Designing a nanobody against a DUF190 domain-containing protein

The starting design is a 126-residue nanobody that sits with its CDR2 and CDR3 loops against a mostly helical surface of the target, a DUF190 domain-containing protein from Gammaproteobacteria. All structures and binding changes here are computed by a model, not measured.

Target sequence: MKRETVSVVRIYLRESEHLLHRIEKLLREEGKVAGLTVLRAVEGFTGQGEKHSAFLLDLSLDLPLVIEFFDSPERVEQLLALLTAHFDLPHIITWSADRVSA

Starting design: QVQLVESGGGLVQAGGSLRLSCAASGRGVSRYPMGWFRQAQGKEREFVATILRFTGSTYYTNSVKGRFTISRDDATNTVYLQMNSLKPEDTAIYYCAAGTLALGISYSSAESYAYWGQGTQVTVSS

The predicted pose of the binder on its target:
Amino acid sequence: MKRETVSVVRIYLRESEHLLHRIEKLLREEGKVAGLTVLRAVEGFTGQGEKHSAFLLDLSLDLPLVIEFFDSPERVEQLLALLTAHFDLPHIITWSADRVSA
Amino acid sequence: QVQLVESGGGLVQAGGSLRLSCAASGRGVSRYPMGWFRQAQGKEREFVATILRFTGSTYYTNSVKGRFTISRDDATNTVYLQMNSLKPEDTAIYYCAAGTLALGISYSSAESYAYWGQGTQVTVSS
Repeated sequence: MKRETVSVVRIYLRESEHLLHRIEKLLREEGKVAGLTVLRAVEGFTGQGEKHSAFLLDLSLDLPLVIEFFDSPERVEQLLALLTAHFDLPHIITWSADRVSA
Repeated sequence: QVQLVESGGGLVQAGGSLRLSCAASGRGVSRYPMGWFRQAQGKEREFVATILRFTGSTYYTNSVKGRFTISRDDATNTVYLQMNSLKPEDTAIYYCAAGTLALGISYSSAESYAYWGQGTQVTVSS
């Protein structure tokens, strides 16, 4: 059993096919990330802002998304520098974790 | 461009303490990991410590672990190196460095840092 320290990143954003695709492309092509996961929320809000849900306004799907990936702390540092140089991403969180592999 | 100015060096007795400061200014300086290197007379520059910008992770060379602490004040763009239990072998010019955004480079390597200060002398008497 091997354990290695990683940093986990979650980027909270509203759904935009262009923004999501641009972020994925940057991470894949320039960042060379091994992978990432996109989570689609059914509902969400930020602070005092409007609640966003498929049921509240119309058929628009401007719903919250979470982009999640992990890598070594040094790699995450470089990937976040890359992302924040190209995009305005005000809702990024990171935390330390152990990756367990056989 | 990024400018780095070190201060806080001086003469101290073995077992004593010093706190080095590195004031950083310039466009985008808050986005870089920052670190300290040192160079003793006649030797190559060696890694001392680094602090990452986004994750906050810190790294130290083995000979200073437990004695030195790197920290960062984002409000003033200042990085500190608290040096405790100083030894004569800690005598060196200490350089502040700010990293690059290049992927795949270790932050314990001098190659990874694009910007350097002029250095501050630390002398530890026995």

CDR2 makes backbone hydrogen bonds to target Glu77, and CDR3 makes them to target Gln78, with nonpolar and aromatic side chains gathered around both. Residues not labelled as the target's belong to the binder. Each round makes replacements in the parent, the best design so far.

1. Leu52Pro + Leu103Arg changes two leucines, the first resting on target Pro73 and Glu77, the second on target Gly31 and Gln78. What the pair does is reduce predicted binding, so the parent stays. The variant cannot be placed reliably, but proline may distort CDR2, and arginine puts a charge where a nonpolar side chain sat.

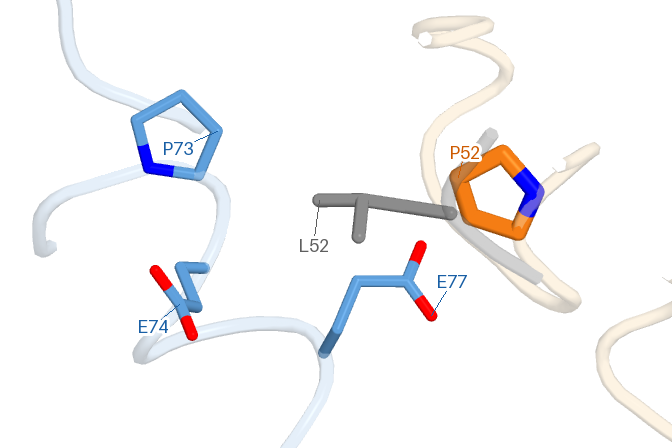
Leu52Pro beside target Pro73, Glu74 and Glu77, with the old side chain gray, the new one orange and target residues blue. Dashes in these pictures mark polar contacts in a single prediction; some don't hold up in repeat predictions, and the text doesn't count them.

2. Gly104Leu + Ser106Asn replaces a glycine with a backbone hydrogen bond to target Gln78 and a serine with no lasting contact. Introducing them lowers predicted affinity, and neither is kept. The new contacts are uncertain; perhaps the loop needs glycine's small size or flexibility.

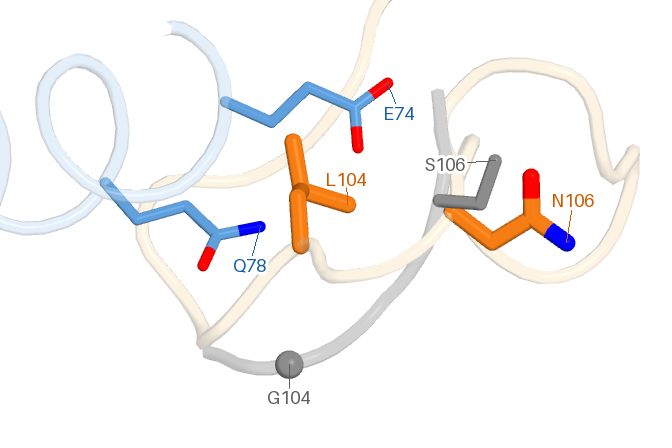
Gly104Leu + Ser106Asn, laid onto the parent's pose, near target Glu74 and Gln78.

3. Tyr59Trp + Tyr107Arg alters two tyrosines that lie against target Glu74, with Tyr107 also reaching target Gln78. Versus the parent, this variant is predicted to be the weaker binder and is dropped. No dependable arrangement emerges. Either the ring lost at 107 or the bulk added at 59 could be responsible.

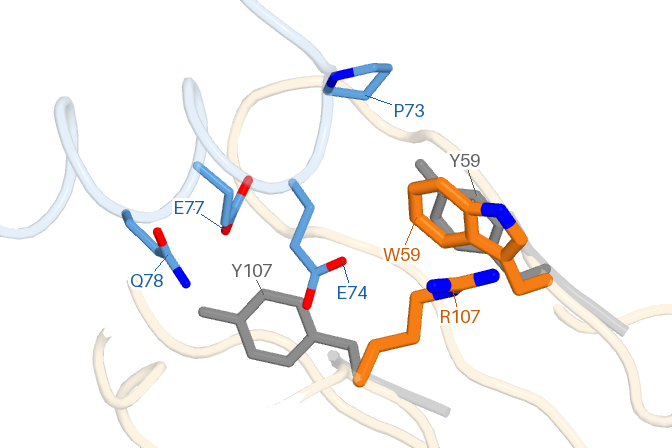
Tyr59Trp + Tyr107Arg with target Pro73, Glu74, Glu77 and Gln78.

4. Leu52Arg + Leu103Val returns to the leucines on target Pro73 and Glu77 and on target Gly31 and Gln78. In the model, the pair disfavors binding, and the parent stands. The fit is unresolved, though arginine may pack poorly on the target's proline and valine may be too short.

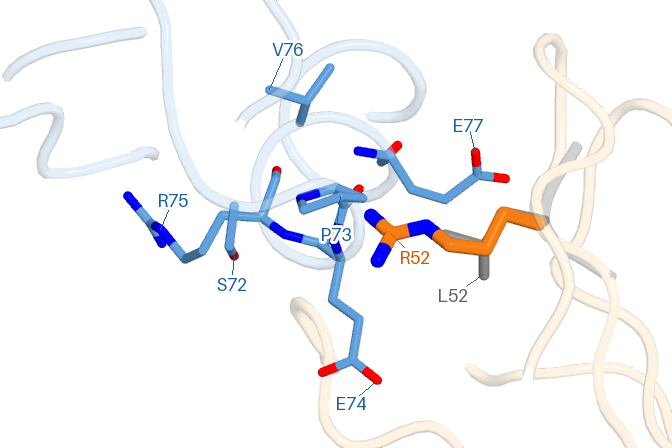
Leu52Arg, laid onto the parent's pose, along target Ser72 to Glu77.

5. Pro33Arg + Leu103Tyr changes a CDR1 proline that grazes target Glu77 and the leucine on target Gly31 and Gln78. For this variant, predicted affinity declines, so it is set aside. Without a trustworthy structure, we can only suppose that one or both larger side chains crowd the interface.

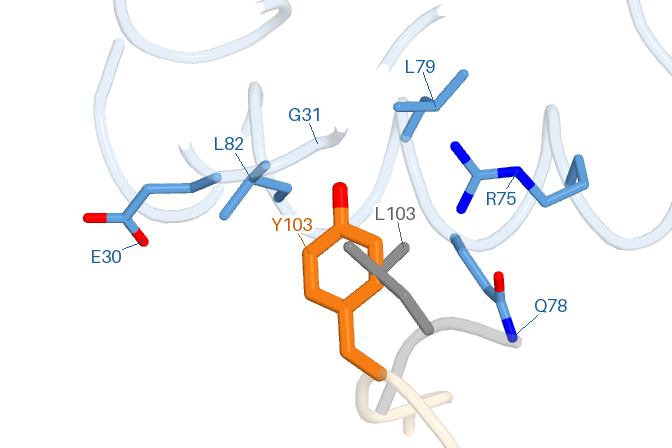
Leu103Tyr among target Gly31, Gln78, Leu79 and Leu82.

6. Gly104Ala + Tyr107Asp replaces the glycine bonded to target Gln78 and the tyrosine against target Glu74 and Gln78. The computed effect is to reduce binding, and the parent remains. The geometry is uncertain, but aspartate could be repelled by target Glu74, and alanine could restrict the loop.

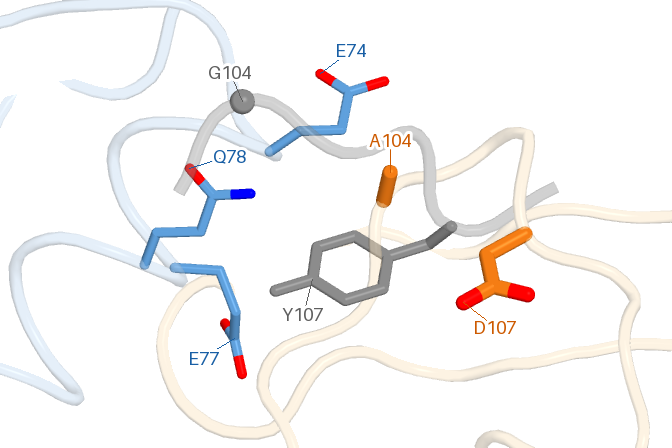
Gly104Ala + Tyr107Asp near target Glu74, Glu77 and Gln78.

7. Ser106Arg + Tyr107Lys puts positive charges in place of a serine with no steady partner and the tyrosine on target Glu74 and Gln78. Introducing them lowers expected affinity, and both are discarded. The model finds no convincing placement. Opposite charge alone seems not to be enough for this acidic patch.

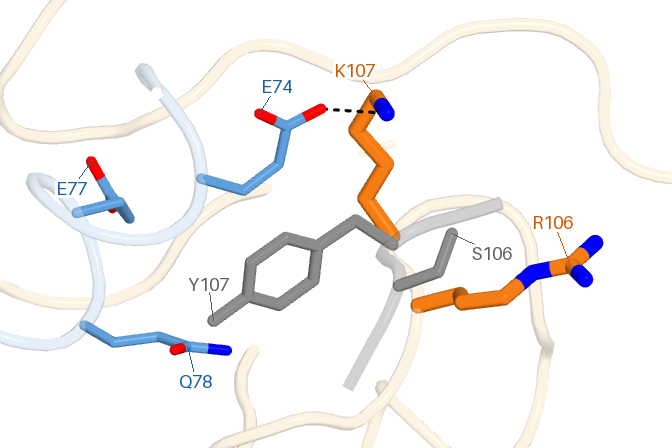
Ser106Arg + Tyr107Lys near target Glu74, Glu77 and Gln78.

8. Leu103Ala + Ser106Asp shortens the leucine on target Gly31 and Gln78 and makes the unengaged serine acidic. Against the parent, the variant is modelled as the weaker binder and is not kept. Its contacts cannot be assigned. Alanine probably gives up packing, while aspartate adds negative charge near an acidic helix.

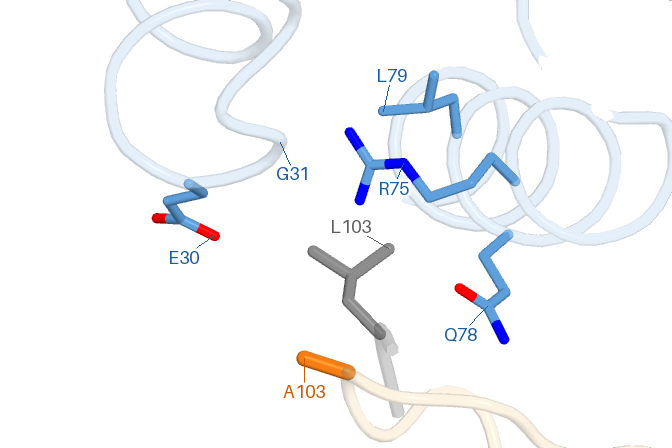
Leu103Ala, laid onto the parent's pose, near target Gly31, Gln78 and Leu79.

9. Leu103Phe + Tyr107Ile changes two neighbors of target Gln78, which also touch target Gly31 and Glu74, respectively. Together they are predicted to disfavor binding, leaving the parent in place. No reliable structure results. Since both new residues are hydrophobic, shape probably matters at one or both sites.

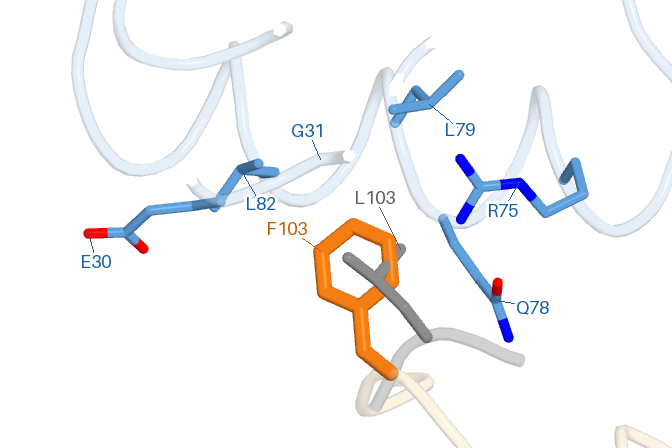
Leu103Phe among target Gly31, Gln78, Leu79 and Leu82.

10. Leu52Val + Phe54Tyr alters the leucine on target Pro73 and Glu77 and a phenylalanine that lies across target Glu77, Leu80, Ala81 and Thr84, with a backbone hydrogen bond to that glutamate. Computed affinity declines, and the pair is dropped. The placement is unclear, but valine may fall short, or the added hydroxyl may suit a largely nonpolar patch poorly.

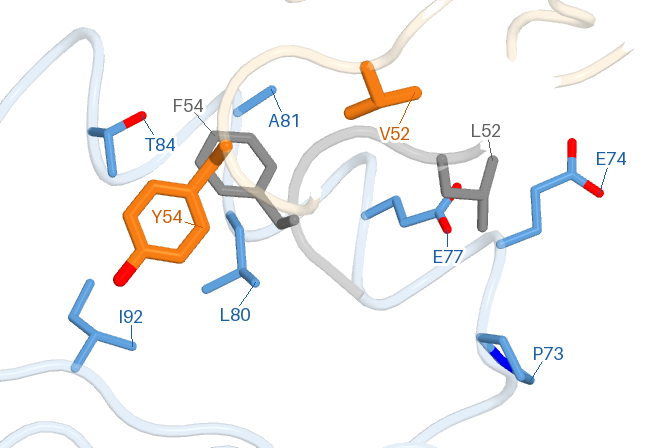
Leu52Val + Phe54Tyr with target Pro73, Glu77, Leu80, Ala81 and Thr84.

11. Leu52Phe + Ser57Thr changes the leucine on target Pro73 and Glu77 and a serine that only brushes target Pro73. What the pair does is boost predicted binding, and the variant becomes the parent. Phe52 covers target Pro73, Glu74 and Glu77, and Thr57 settles against the same proline. Aromatic rings often pack well on proline, and threonine adds a methyl group, so either may help. The gain apparently outweighs losses elsewhere: Tyr59 leaves target Glu74, Leu101 leaves target Ala81, and Gly104 loses its hydrogen bond to target Gln78.

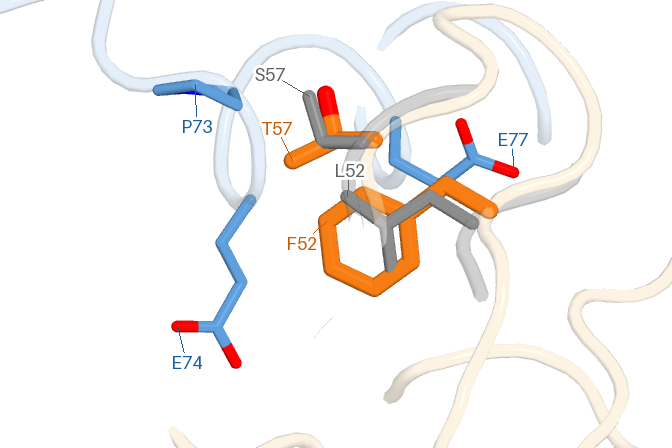
Leu52Phe + Ser57Thr beside target Pro73, Glu74 and Glu77.

12. Ile105Ser + Tyr107Phe acts on CDR3. In this parent, Ile105 merely skims target Glu74 and Gln78, while Tyr107 rests on target Glu74 and makes a backbone hydrogen bond to it. Introducing the pair raises predicted affinity, and both are carried forward. Ser105 makes a backbone hydrogen bond to target Gln78, and Phe107 keeps both of the tyrosine's interactions. The smaller serine may let the loop sit closer, and the tyrosine hydroxyl appears dispensable.

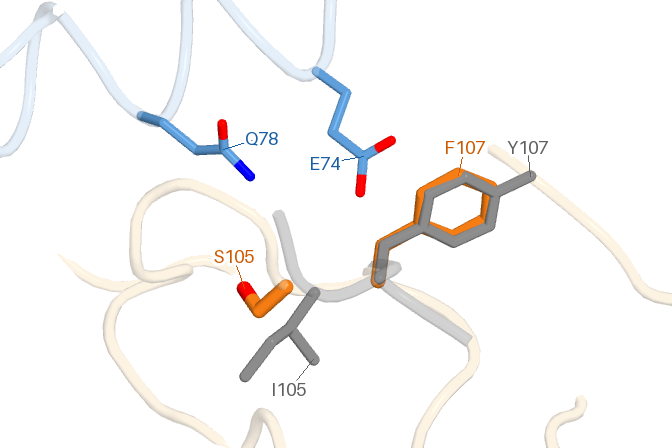
Ile105Ser + Tyr107Phe with target Glu74 and Gln78.

13. Pro33Leu + Leu103Ile replaces a proline now resting on target Glu77 and a leucine now touching only target Gln78. Versus the parent, this is predicted to be the stronger binder, and it takes over. Ile103 reaches target Gly31, Gln78, Leu79 and Leu82, whereas Leu33 hardly meets target Glu77. Leu101 gains contact with target Gln78, and Phe107 loses its hydrogen bond to target Glu74. Isoleucine's broader nonpolar packing is a plausible reason, although the two replacements are not tested apart.

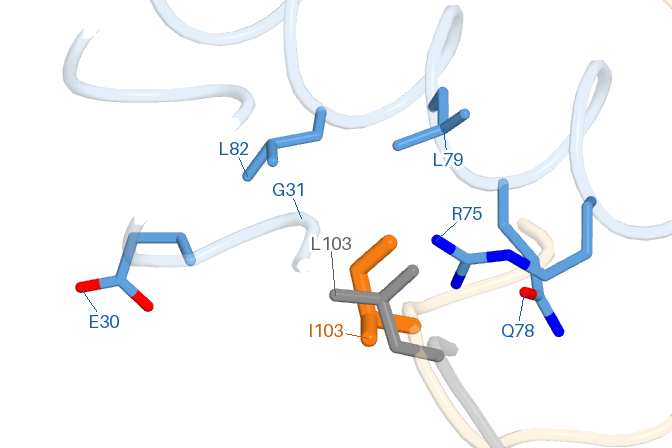
Leu103Ile among target Gly31, Gln78, Leu79 and Leu82.

14. Phe52Arg + Leu101Gly replaces the ring over target Pro73, Glu74 and Glu77 and the leucine against target Glu77 and Gln78. In the model, the pair strongly disfavors binding, so the parent stays. No credible arrangement is found. Removing nonpolar packing from both loops probably costs more than arginine could recover from nearby glutamates.

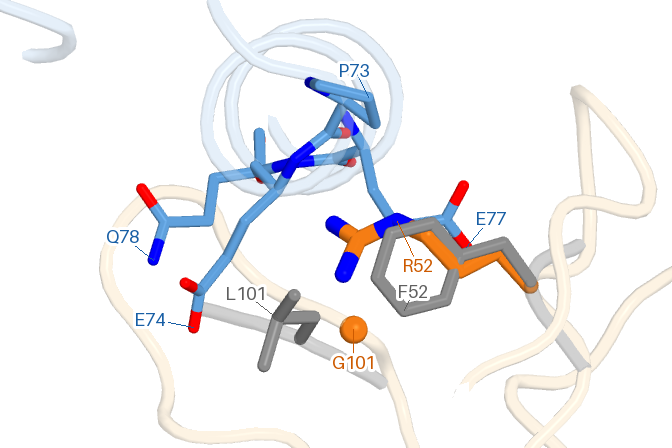
Phe52Arg + Leu101Gly, laid onto the parent's pose, near target Pro73, Glu74, Glu77 and Gln78.

15. Arg53Met + Thr55Tyr changes an arginine with a backbone hydrogen bond to target Glu77 and a threonine touching target Thr94, on a strand. For this variant, predicted affinity declines sharply, and it is dropped. Its contacts are unresolved. Tyrosine may be too large beside the strand, or the arginine's charge may matter near the acidic helix.

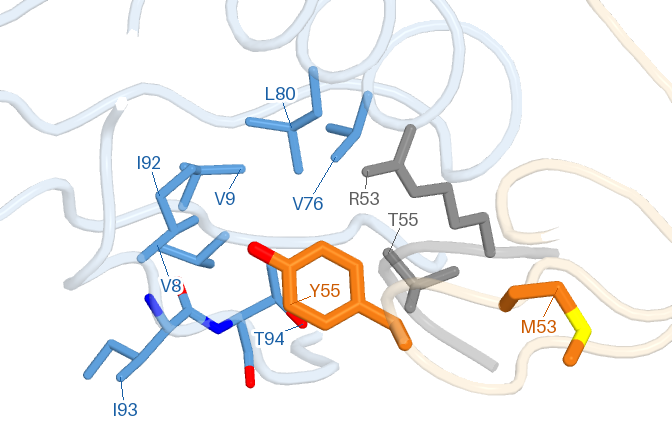
Arg53Met + Thr55Tyr, laid onto the parent's pose, near target Val76, Leu80, Ile92 and Thr94.

16. Phe54Met + Phe107Met exchanges two rings, one on target Glu77, Leu80, Ala81 and Thr84, the other on target Glu74. What this does is greatly reduce predicted binding, and the parent is retained. Met54 loses target Thr84 but keeps the other interactions. Met107 stays on target Glu74 and adds a backbone hydrogen bond to it, and Leu101 also reaches that residue. These modest shifts do not explain so large a drop; flexible methionines may simply pack less well than rigid rings.

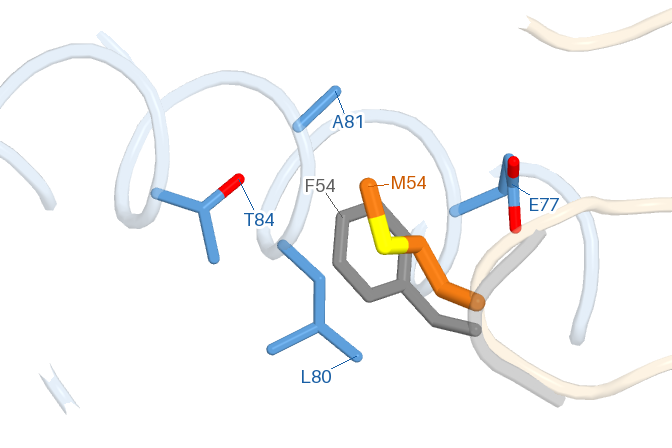
Phe54Met with target Glu77, Leu80, Ala81 and Thr84.

The best design overall comes from round 13 and is predicted to bind far better than the start. It carries Pro33Leu + Leu52Phe + Ser57Thr + Leu103Ile + Ile105Ser + Tyr107Phe.

Final design: QVQLVESGGGLVQAGGSLRLSCAASGRGVSRYLMGWFRQAQGKEREFVATIFRFTGTTYYTNSVKGRFTISRDDATNTVYLQMNSLKPEDTAIYYCAAGTLAIGSSFSSAESYAYWGQGTQVTVSS

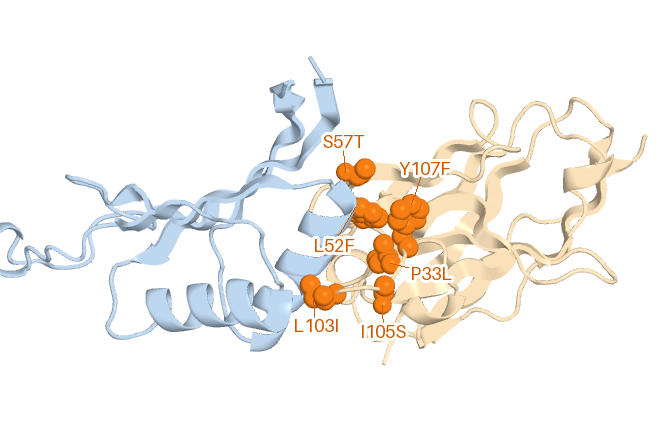
The whole final complex, with the target pale blue, the binder pale orange and side chains that differ from the start as orange spheres.

For this target, the predictions favor backbone hydrogen bonds surrounded by well-fitted nonpolar side chains. Arg53 and Phe54 bond to target Glu77, while Ala102 and Ser105 bond to target Gln78. Phenylalanine is favored at 52 over target Pro73, at 54 over target Leu80, Ala81 and Thr84, and at 107 against target Glu74. Branched aliphatic residues suit 101 and 103, with Ile103 reaching target Leu79 and Leu82, and compact serine or threonine residues suit 55, 57 and 105.

The predictions argue against charged residues at 52, 103, 106 or 107, even positive ones near the target's glutamates. They also disfavor giving up the aromatic rings, shrinking 101 or 103, and placing a ring at 55 or 103. Because every round changes two residues, each single-position preference remains an inference.